Interviewer: A phenylalanine at the very end of the chain marks one edge of this methionine-rich site. The target is a YbaB/EbfC family nucleoid-associated protein from a Patescibacteria bacterium: MLGKLKDMAAMRKQANDMKKTLAEEKVTGEAYHGKVRITMNGNQEIEDIDIDVEVLSAENKDTLEQEIKNAFQNATKEIQKVMARKIQSGELSLPF

The starting minibinder has 79 residues: SDDFEDERERRRRRRDRRRGRREVKRKLRKIQRFLENLIKRLRKIVESDDDEAEEYREIIELFEEIKRAIELILDILAQ

Structure prediction before any mutation:
Amino acid sequence: MLGKLKDMAAMRKQANDMKKTLAEEKVTGEAYHGKVRITMNGNQEIEDIDIDVEVLSAENKDTLEQEIKNAFQNATKEIQKVMARKIQSGELSLPF
Amino acid sequence: SDDFEDERERRRRRRDRRRGRREVKRKLRKIQRFLENLIKRLRKIVESDDDEAEEYREIIELFEEIKRAIELILDILAQ
């Protein structure tokens, strides 16, 4: 029993430390000429969505929905590229 | 003369980037395999019993999220 508790606590700490390291990297993906901005971290989590109020209208609904998807896709690609670059340069070390 | 030195330096930088890219891919694949094996072992523990199964499922979920992030980085590096 005591050995199982130590193993689980150590594994949980290791997983949380790795997730924390990944989450420290953030990017902002943009669309709609910079009027839609999504901030994403290295765990692929969305940390912020910022939409300029000037594009919030019923007439813009379909365009805005597509531009939000575009901003998400851009953020996803950008965080992957940034992570790869920083791991390659040694600026980011994954605990392992 | 400066043009020759610039071209030689550009070629050297390209070779260094490719070498570094391969080393990162190798390191990330080792981490990926480590996580795969760890998750497999944890799943066997969950299958056997039960008092701690929920806590092991939470830990498995955390490691699966990390593995997915590493796999996406590997996908970019493969392009």

How do they meet?

Designer: Two binder helices and their connecting loop lie against a mostly helical surface. All structures and outcomes here are computed, and none is measured. Each variant makes swaps in the working design, the best binder so far.

Interviewer: What does I66M do in the binder's second helix?

Designer: I66 rests against target A15, M18 and K19. With methionine, predicted affinity falls sharply, so isoleucine stays. No reliable pose emerges, though the longer chain may fit poorly.

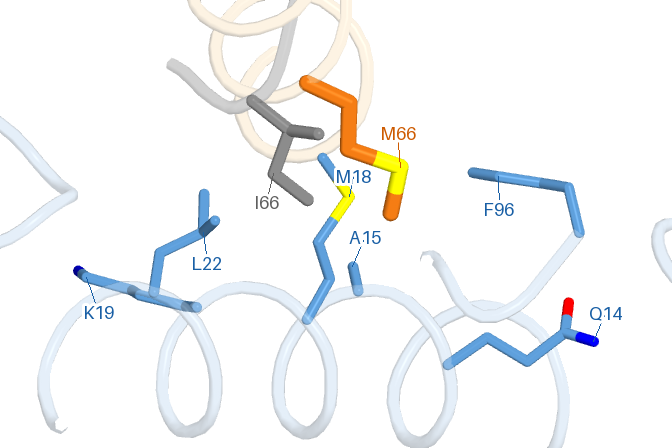
I66M near target A15, M18 and K19, with the old side chain gray, the new one orange and target residues blue. These views use one predicted model apiece and draw its polar contacts as dashes; the text counts only contacts that most of the models share.

Interviewer: And F63Y, one turn earlier?

Designer: F63 touches target M11 and A15. The variant outperforms in silico and becomes the working design. Tyrosine keeps the A15 contact and hydrogen-bonds to Q14 and the M11 backbone, so its hydroxyl probably finds polar partners that phenylalanine cannot use.

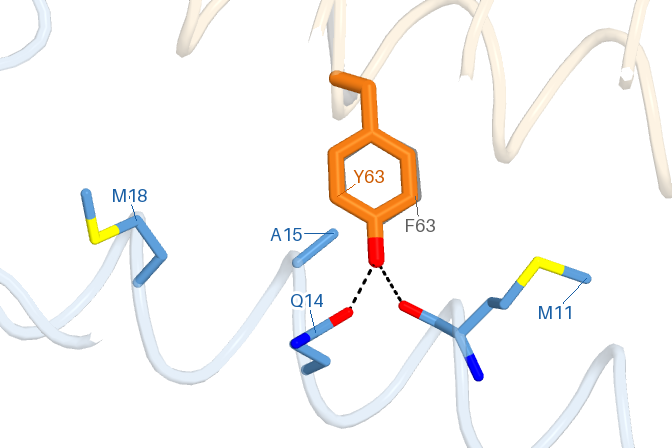
F63Y beside target M11, Q14, A15 and M18.

Interviewer: What about I59L, on the same helix?

Designer: I59 nestles among target M8, M11 and R12. The swap is expected to hurt and is dropped. Leucine loses M8, and a new contact between binder L38 and target M11 apparently fails to compensate.

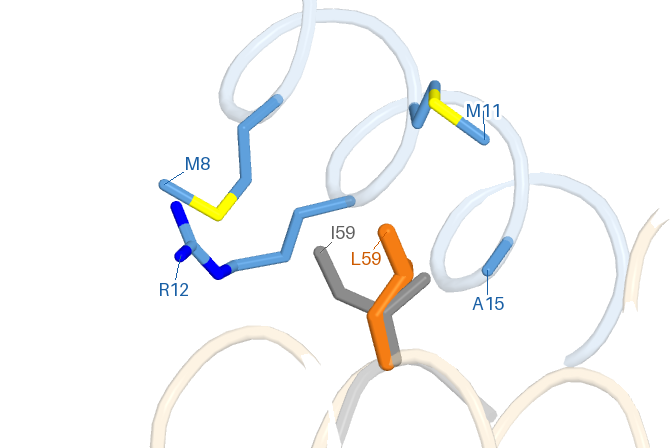
I59L among target M8, M11, R12 and A15.

Interviewer: And D51E, in the loop?

Designer: D51 has no lasting contact with the target. Predicted affinity is about unchanged, and aspartate stays. Glutamate finds no partner either, which probably explains it.

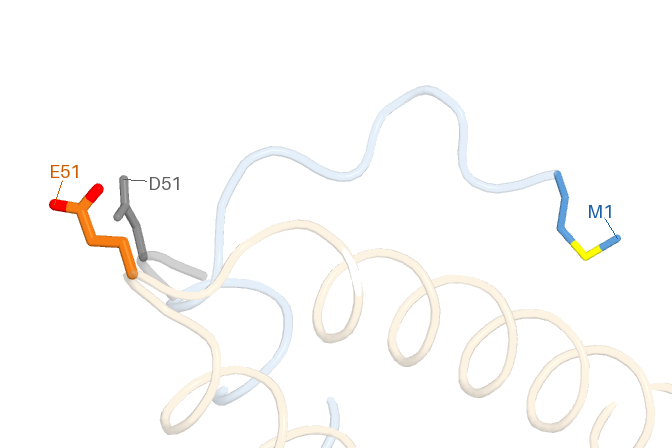
D51E shown with target M1.

Interviewer: How do L28I, Y56F, L72F and I73W fare together?

Designer: On the first helix, L28 grazes target I87 and L94. On the second, Y56 meets target M8 and M11, L72 meets Q44 and Q80, and I73 meets M83, A84 and I87. The variant underperforms in silico and is set aside. Tryptophan reaches target L22 and L94, but binder F56 loses M11 and binder L77 loses A84. Added bulk may shift the helix, though no single swap can be blamed.

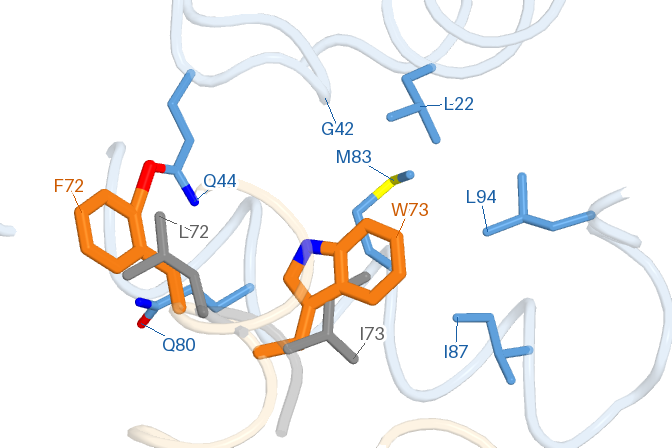
I73W and L72F near target L22, Q44, Q80, M83, I87 and L94.

Interviewer: What happens with I73P?

Designer: It replaces the isoleucine lying on target M83, A84 and I87. Predicted affinity falls, so I73 remains. Proline only brushes Q80 and M83, and binder L77 leaves A84. Lacking a backbone amide hydrogen, proline may also distort the helix.

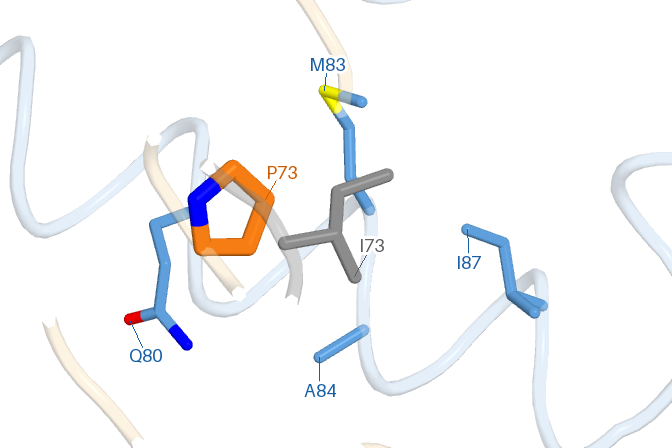
I73P opposite target Q80, M83, A84 and I87.

Interviewer: And I66L?

Designer: I66 still sits against target A15, M18 and K19. Leucine is predicted to be harmful and is not kept. It touches the same residues, so the contacts leave this unexplained.

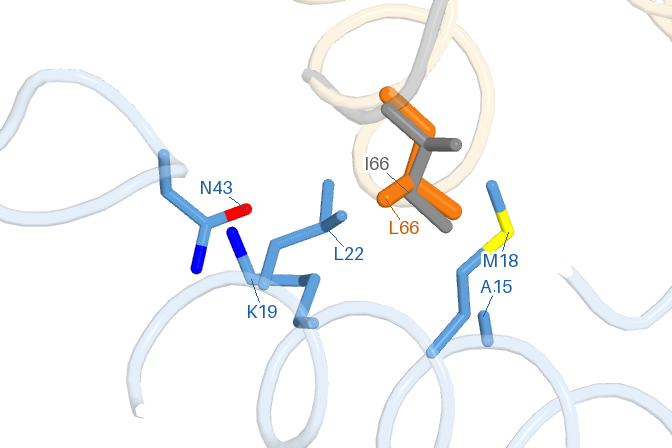
I66L beside target A15, M18, K19 and L22.

Interviewer: Suppose L35F, E52M, L62A and Y63W come together?

Designer: First-helix L35 touches target F96, the terminal phenylalanine, and loop residue E52 touches K4 and M8. Binder L62 covers A15 and K19, while Y63 bonds to M11 and Q14. Predicted affinity falls steeply, and all are discarded. Binder F35 loses F96, A62 hardly reaches A15, W63 loses the Q14 hydrogen bond, and M52 trades K4 for L5. Any of these losses could contribute.

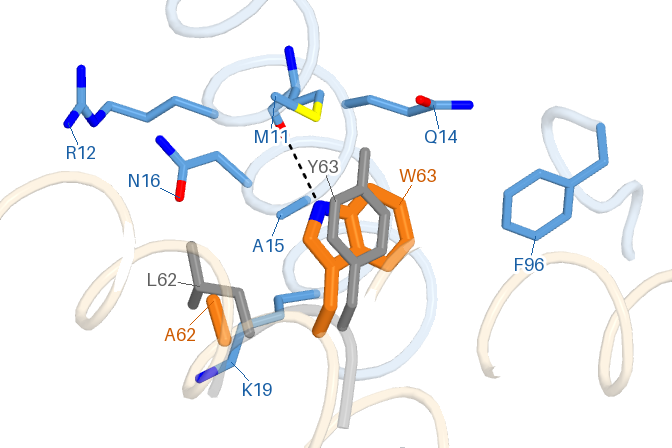
Y63W and L62A near target M11, Q14, A15 and K19.

Interviewer: What does I59W do?

Designer: I59 lies among target M8, M11 and R12. Tryptophan is expected to hurt badly, so isoleucine stays. There is no dependable pose, but the double ring is plausibly too large for this space.

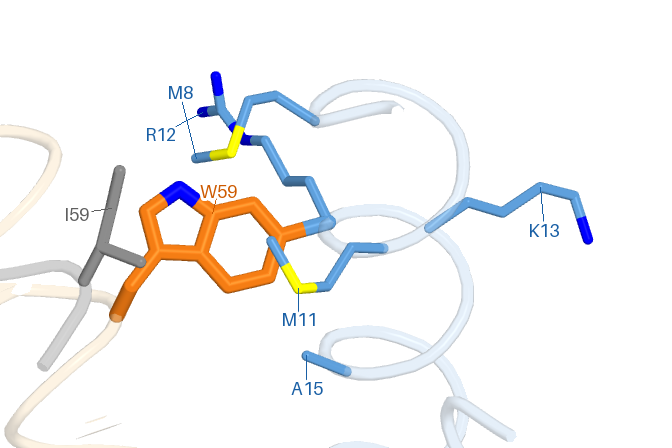
I59W with target M8, M11, R12 and A15.

Interviewer: And I59F?

Designer: Replacing the same contacts with target M8, M11 and R12, this variant underperforms by a wide margin in silico and is dropped. Again the pose is uncertain. Both results suggest little room for a rigid ring.

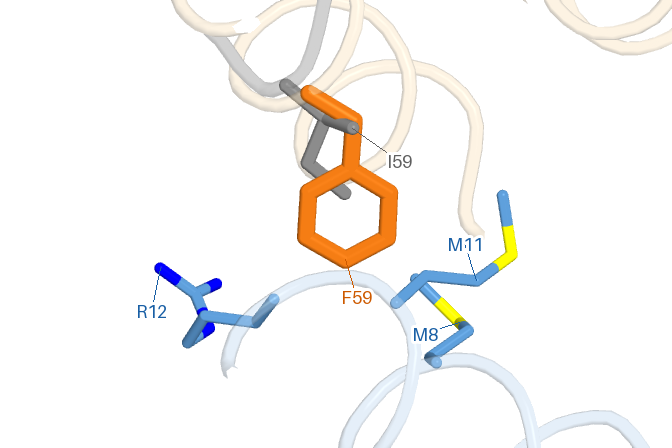
I59F with target M8, M11 and R12.

Interviewer: How about V24L, I31A, E52Q and A69N?

Designer: On the first helix, V24 meets target I87 and Q88, and I31 meets F96. Binder E52 touches K4 and M8, while A69 skims L22 and G42. The combination is predicted to be harmful and is left behind. Binder L24 and A31 keep their partners, Q52 exchanges K4 for L5, N69 reaches N43, and L77 loses A84. These contacts single out no cause.

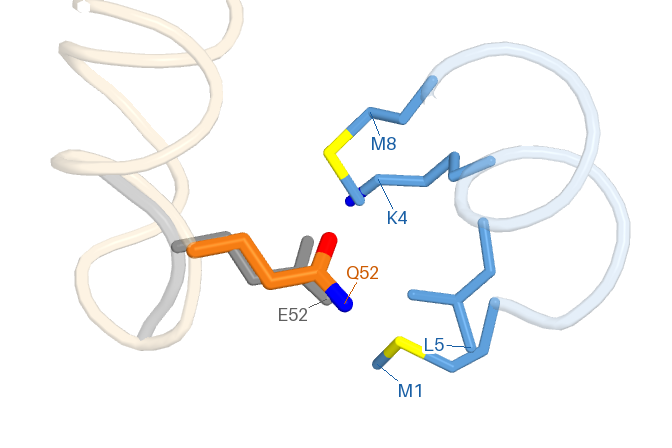
E52Q near target M1, K4, L5 and M8.

Interviewer: What comes of I66N?

Designer: I66 contacts target A15, M18 and K19. Predicted affinity rises, and N66 joins the working design. Asparagine hydrogen-bonds to the A15 backbone and touches M18 and F96, while binder I70 gains M18 and L62 loses K19. A compact amide probably suits this spot because it offers a bond that isoleucine, leucine and methionine side chains cannot.

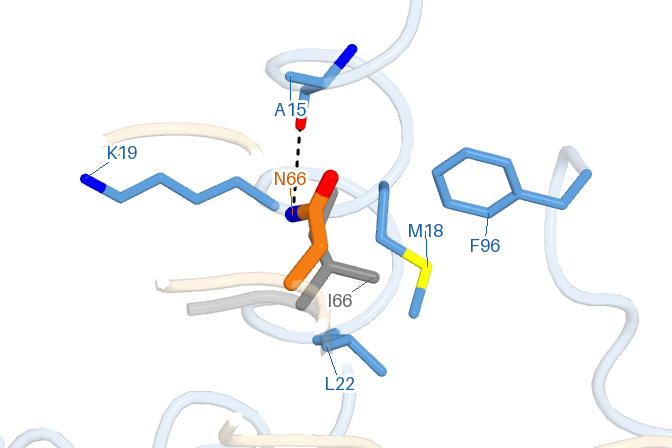
I66N beside target A15, M18, K19 and F96.

Interviewer: And R17D, in the first helix?

Designer: R17 only grazes target Q88. The swap is predicted to be harmless, but is not adopted. D17 makes a backbone-mediated hydrogen bond with Q88, which seems to add little.

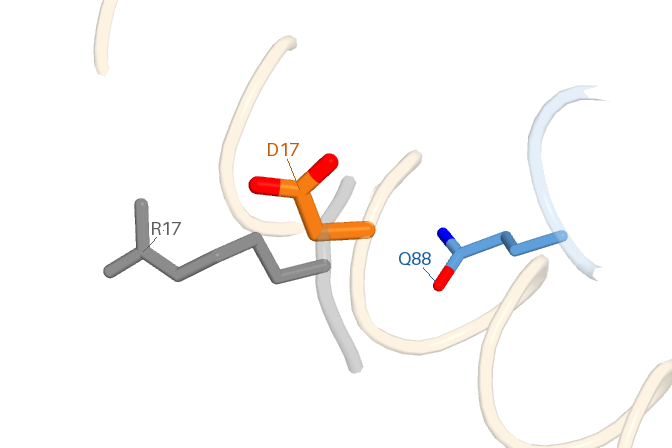
R17D next to target Q88.

Interviewer: What about I70V, in the second?

Designer: I70 leans on target M18. Predicted affinity holds level, and isoleucine stays. The shorter valine scarcely reaches M18, while binder R17 gains a backbone-mediated bond with Q88. The M18 contact may be minor, or its weakening offset.

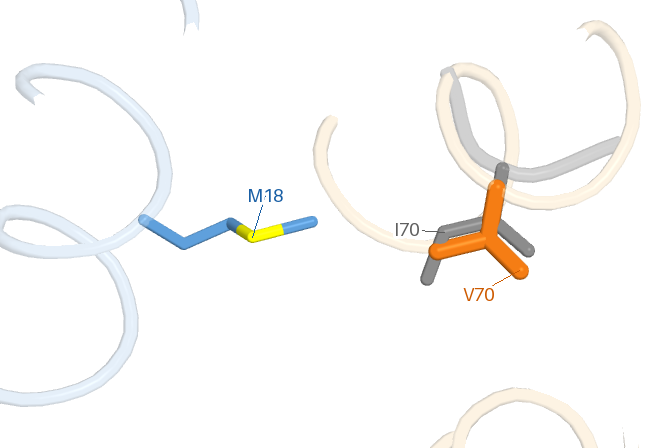
I70V next to target M18.

Interviewer: And L72N?

Designer: L72 lies along target Q44 and Q80. The variant roughly ties in silico, leaving the working design as it is. Asparagine touches both glutamines too, suggesting this polar patch has no particular need for a hydrophobic partner.

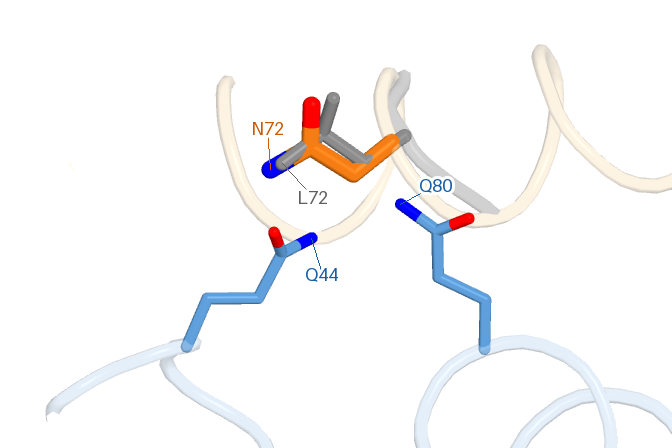
L72N beside target Q44 and Q80.

Interviewer: How do L35I, N66L, I76Q and L77Y fare?

Designer: L35 touches target F96, and N66 bonds to the A15 backbone. Near the binder's end, I76 meets target Q80 and K81, and L77 meets A84. The set is expected to hurt greatly and is rejected. Binder Y77 gains a bond to the A84 backbone, but I35 loses F96 and L66 loses the A15 bond. That last loss fits leucine's earlier result, though it is not isolated here.

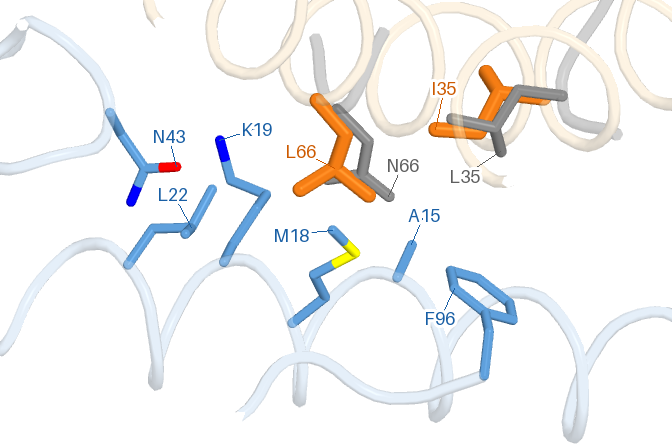
N66L and L35I near target A15, M18, K19 and F96.

Interviewer: And R17D, V24A, L35I and E52F?

Designer: R17 brushes target Q88, V24 meets I87 and Q88, L35 meets F96, and E52 now touches only K4. This variant outperforms in silico, and all four swaps enter the working design. Binder F52 spreads across M1, K4, L5 and M8. Binder D17 bonds with Q88, A24 keeps I87, and I35 holds F96, although N66 loses it. Elsewhere, binder L28, L38 and L62 gain I87, M11 and R12, respectively. Covering the target's hydrophobic N-terminus with a ring is a plausible reason, but the credit belongs to the group.

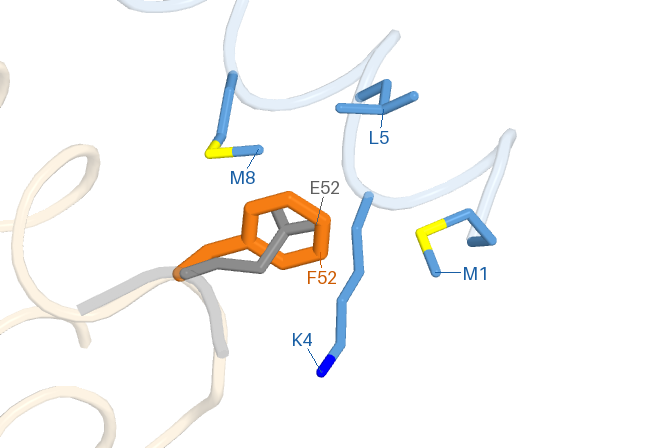
E52F among target M1, K4, L5 and M8.

Interviewer: What does I59L do in this background?

Designer: I59 still touches target M8, M11 and R12. Predicted affinity barely moves, and isoleucine is retained. This time leucine keeps M8, which may be why it is tolerated, even as binder L62 loses R12. A swap's effect can depend on its surroundings.

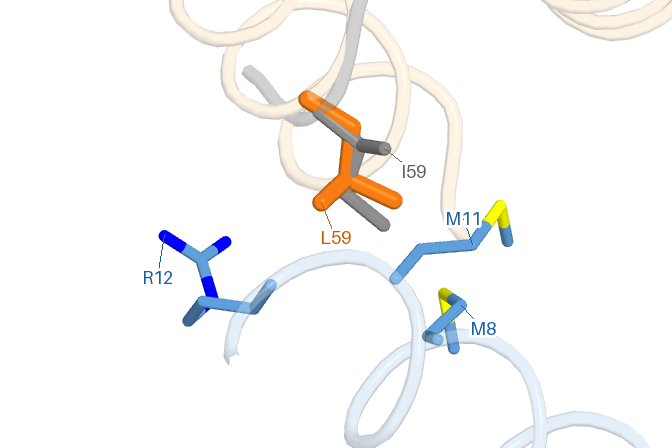
I59L beside target M8, M11 and R12.

Interviewer: Which design comes out best overall?

Designer: The one carrying R17D, V24A, L35I, E52F, F63Y and I66N. It far outperforms the start in silico, with a confidently modelled interface: SDDFEDERERRRRRRDDRRGRREAKRKLRKIQRFIENLIKRLRKIVESDDDFAEEYREIIELYEENKRAIELILDILAQ

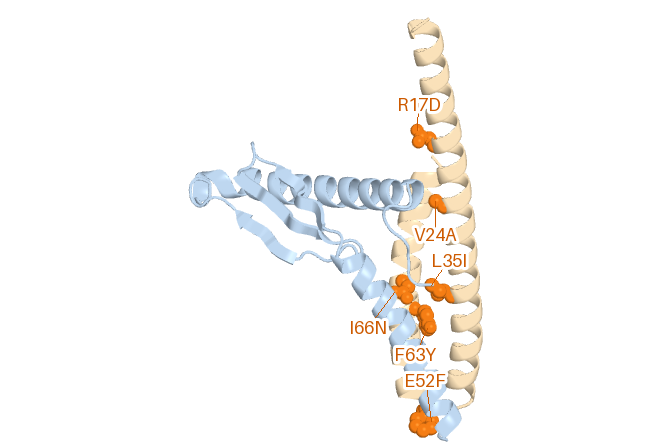
The whole final complex, with the target pale blue, the binder pale orange and side chains that differ from the start as orange spheres.

Interviewer: So what does this target want from a binder?

Designer: The predictions favor a hydrophobic helix face with well-placed hydrogen bonds: binder Y63 to target Q14 and the M11 backbone, and binder N66 to the A15 backbone. Position 59 suits a branched aliphatic side chain that reaches target M8. Alongside, binder E58 and E65 form salt bridges with R12 and K19.

Around that core, the favored design lays F52 over the target's N-terminus, gathers I31, F34 and I35 around target F96, and sets I73, I76 and L77 against the target helix from Q80 to I87, though their separate contributions are less certain. Binder positions 17, 51, 70 and 72 tolerate the single swaps tried. The predictions argue against rings at 59, methionine or leucine at 66, and proline at 73.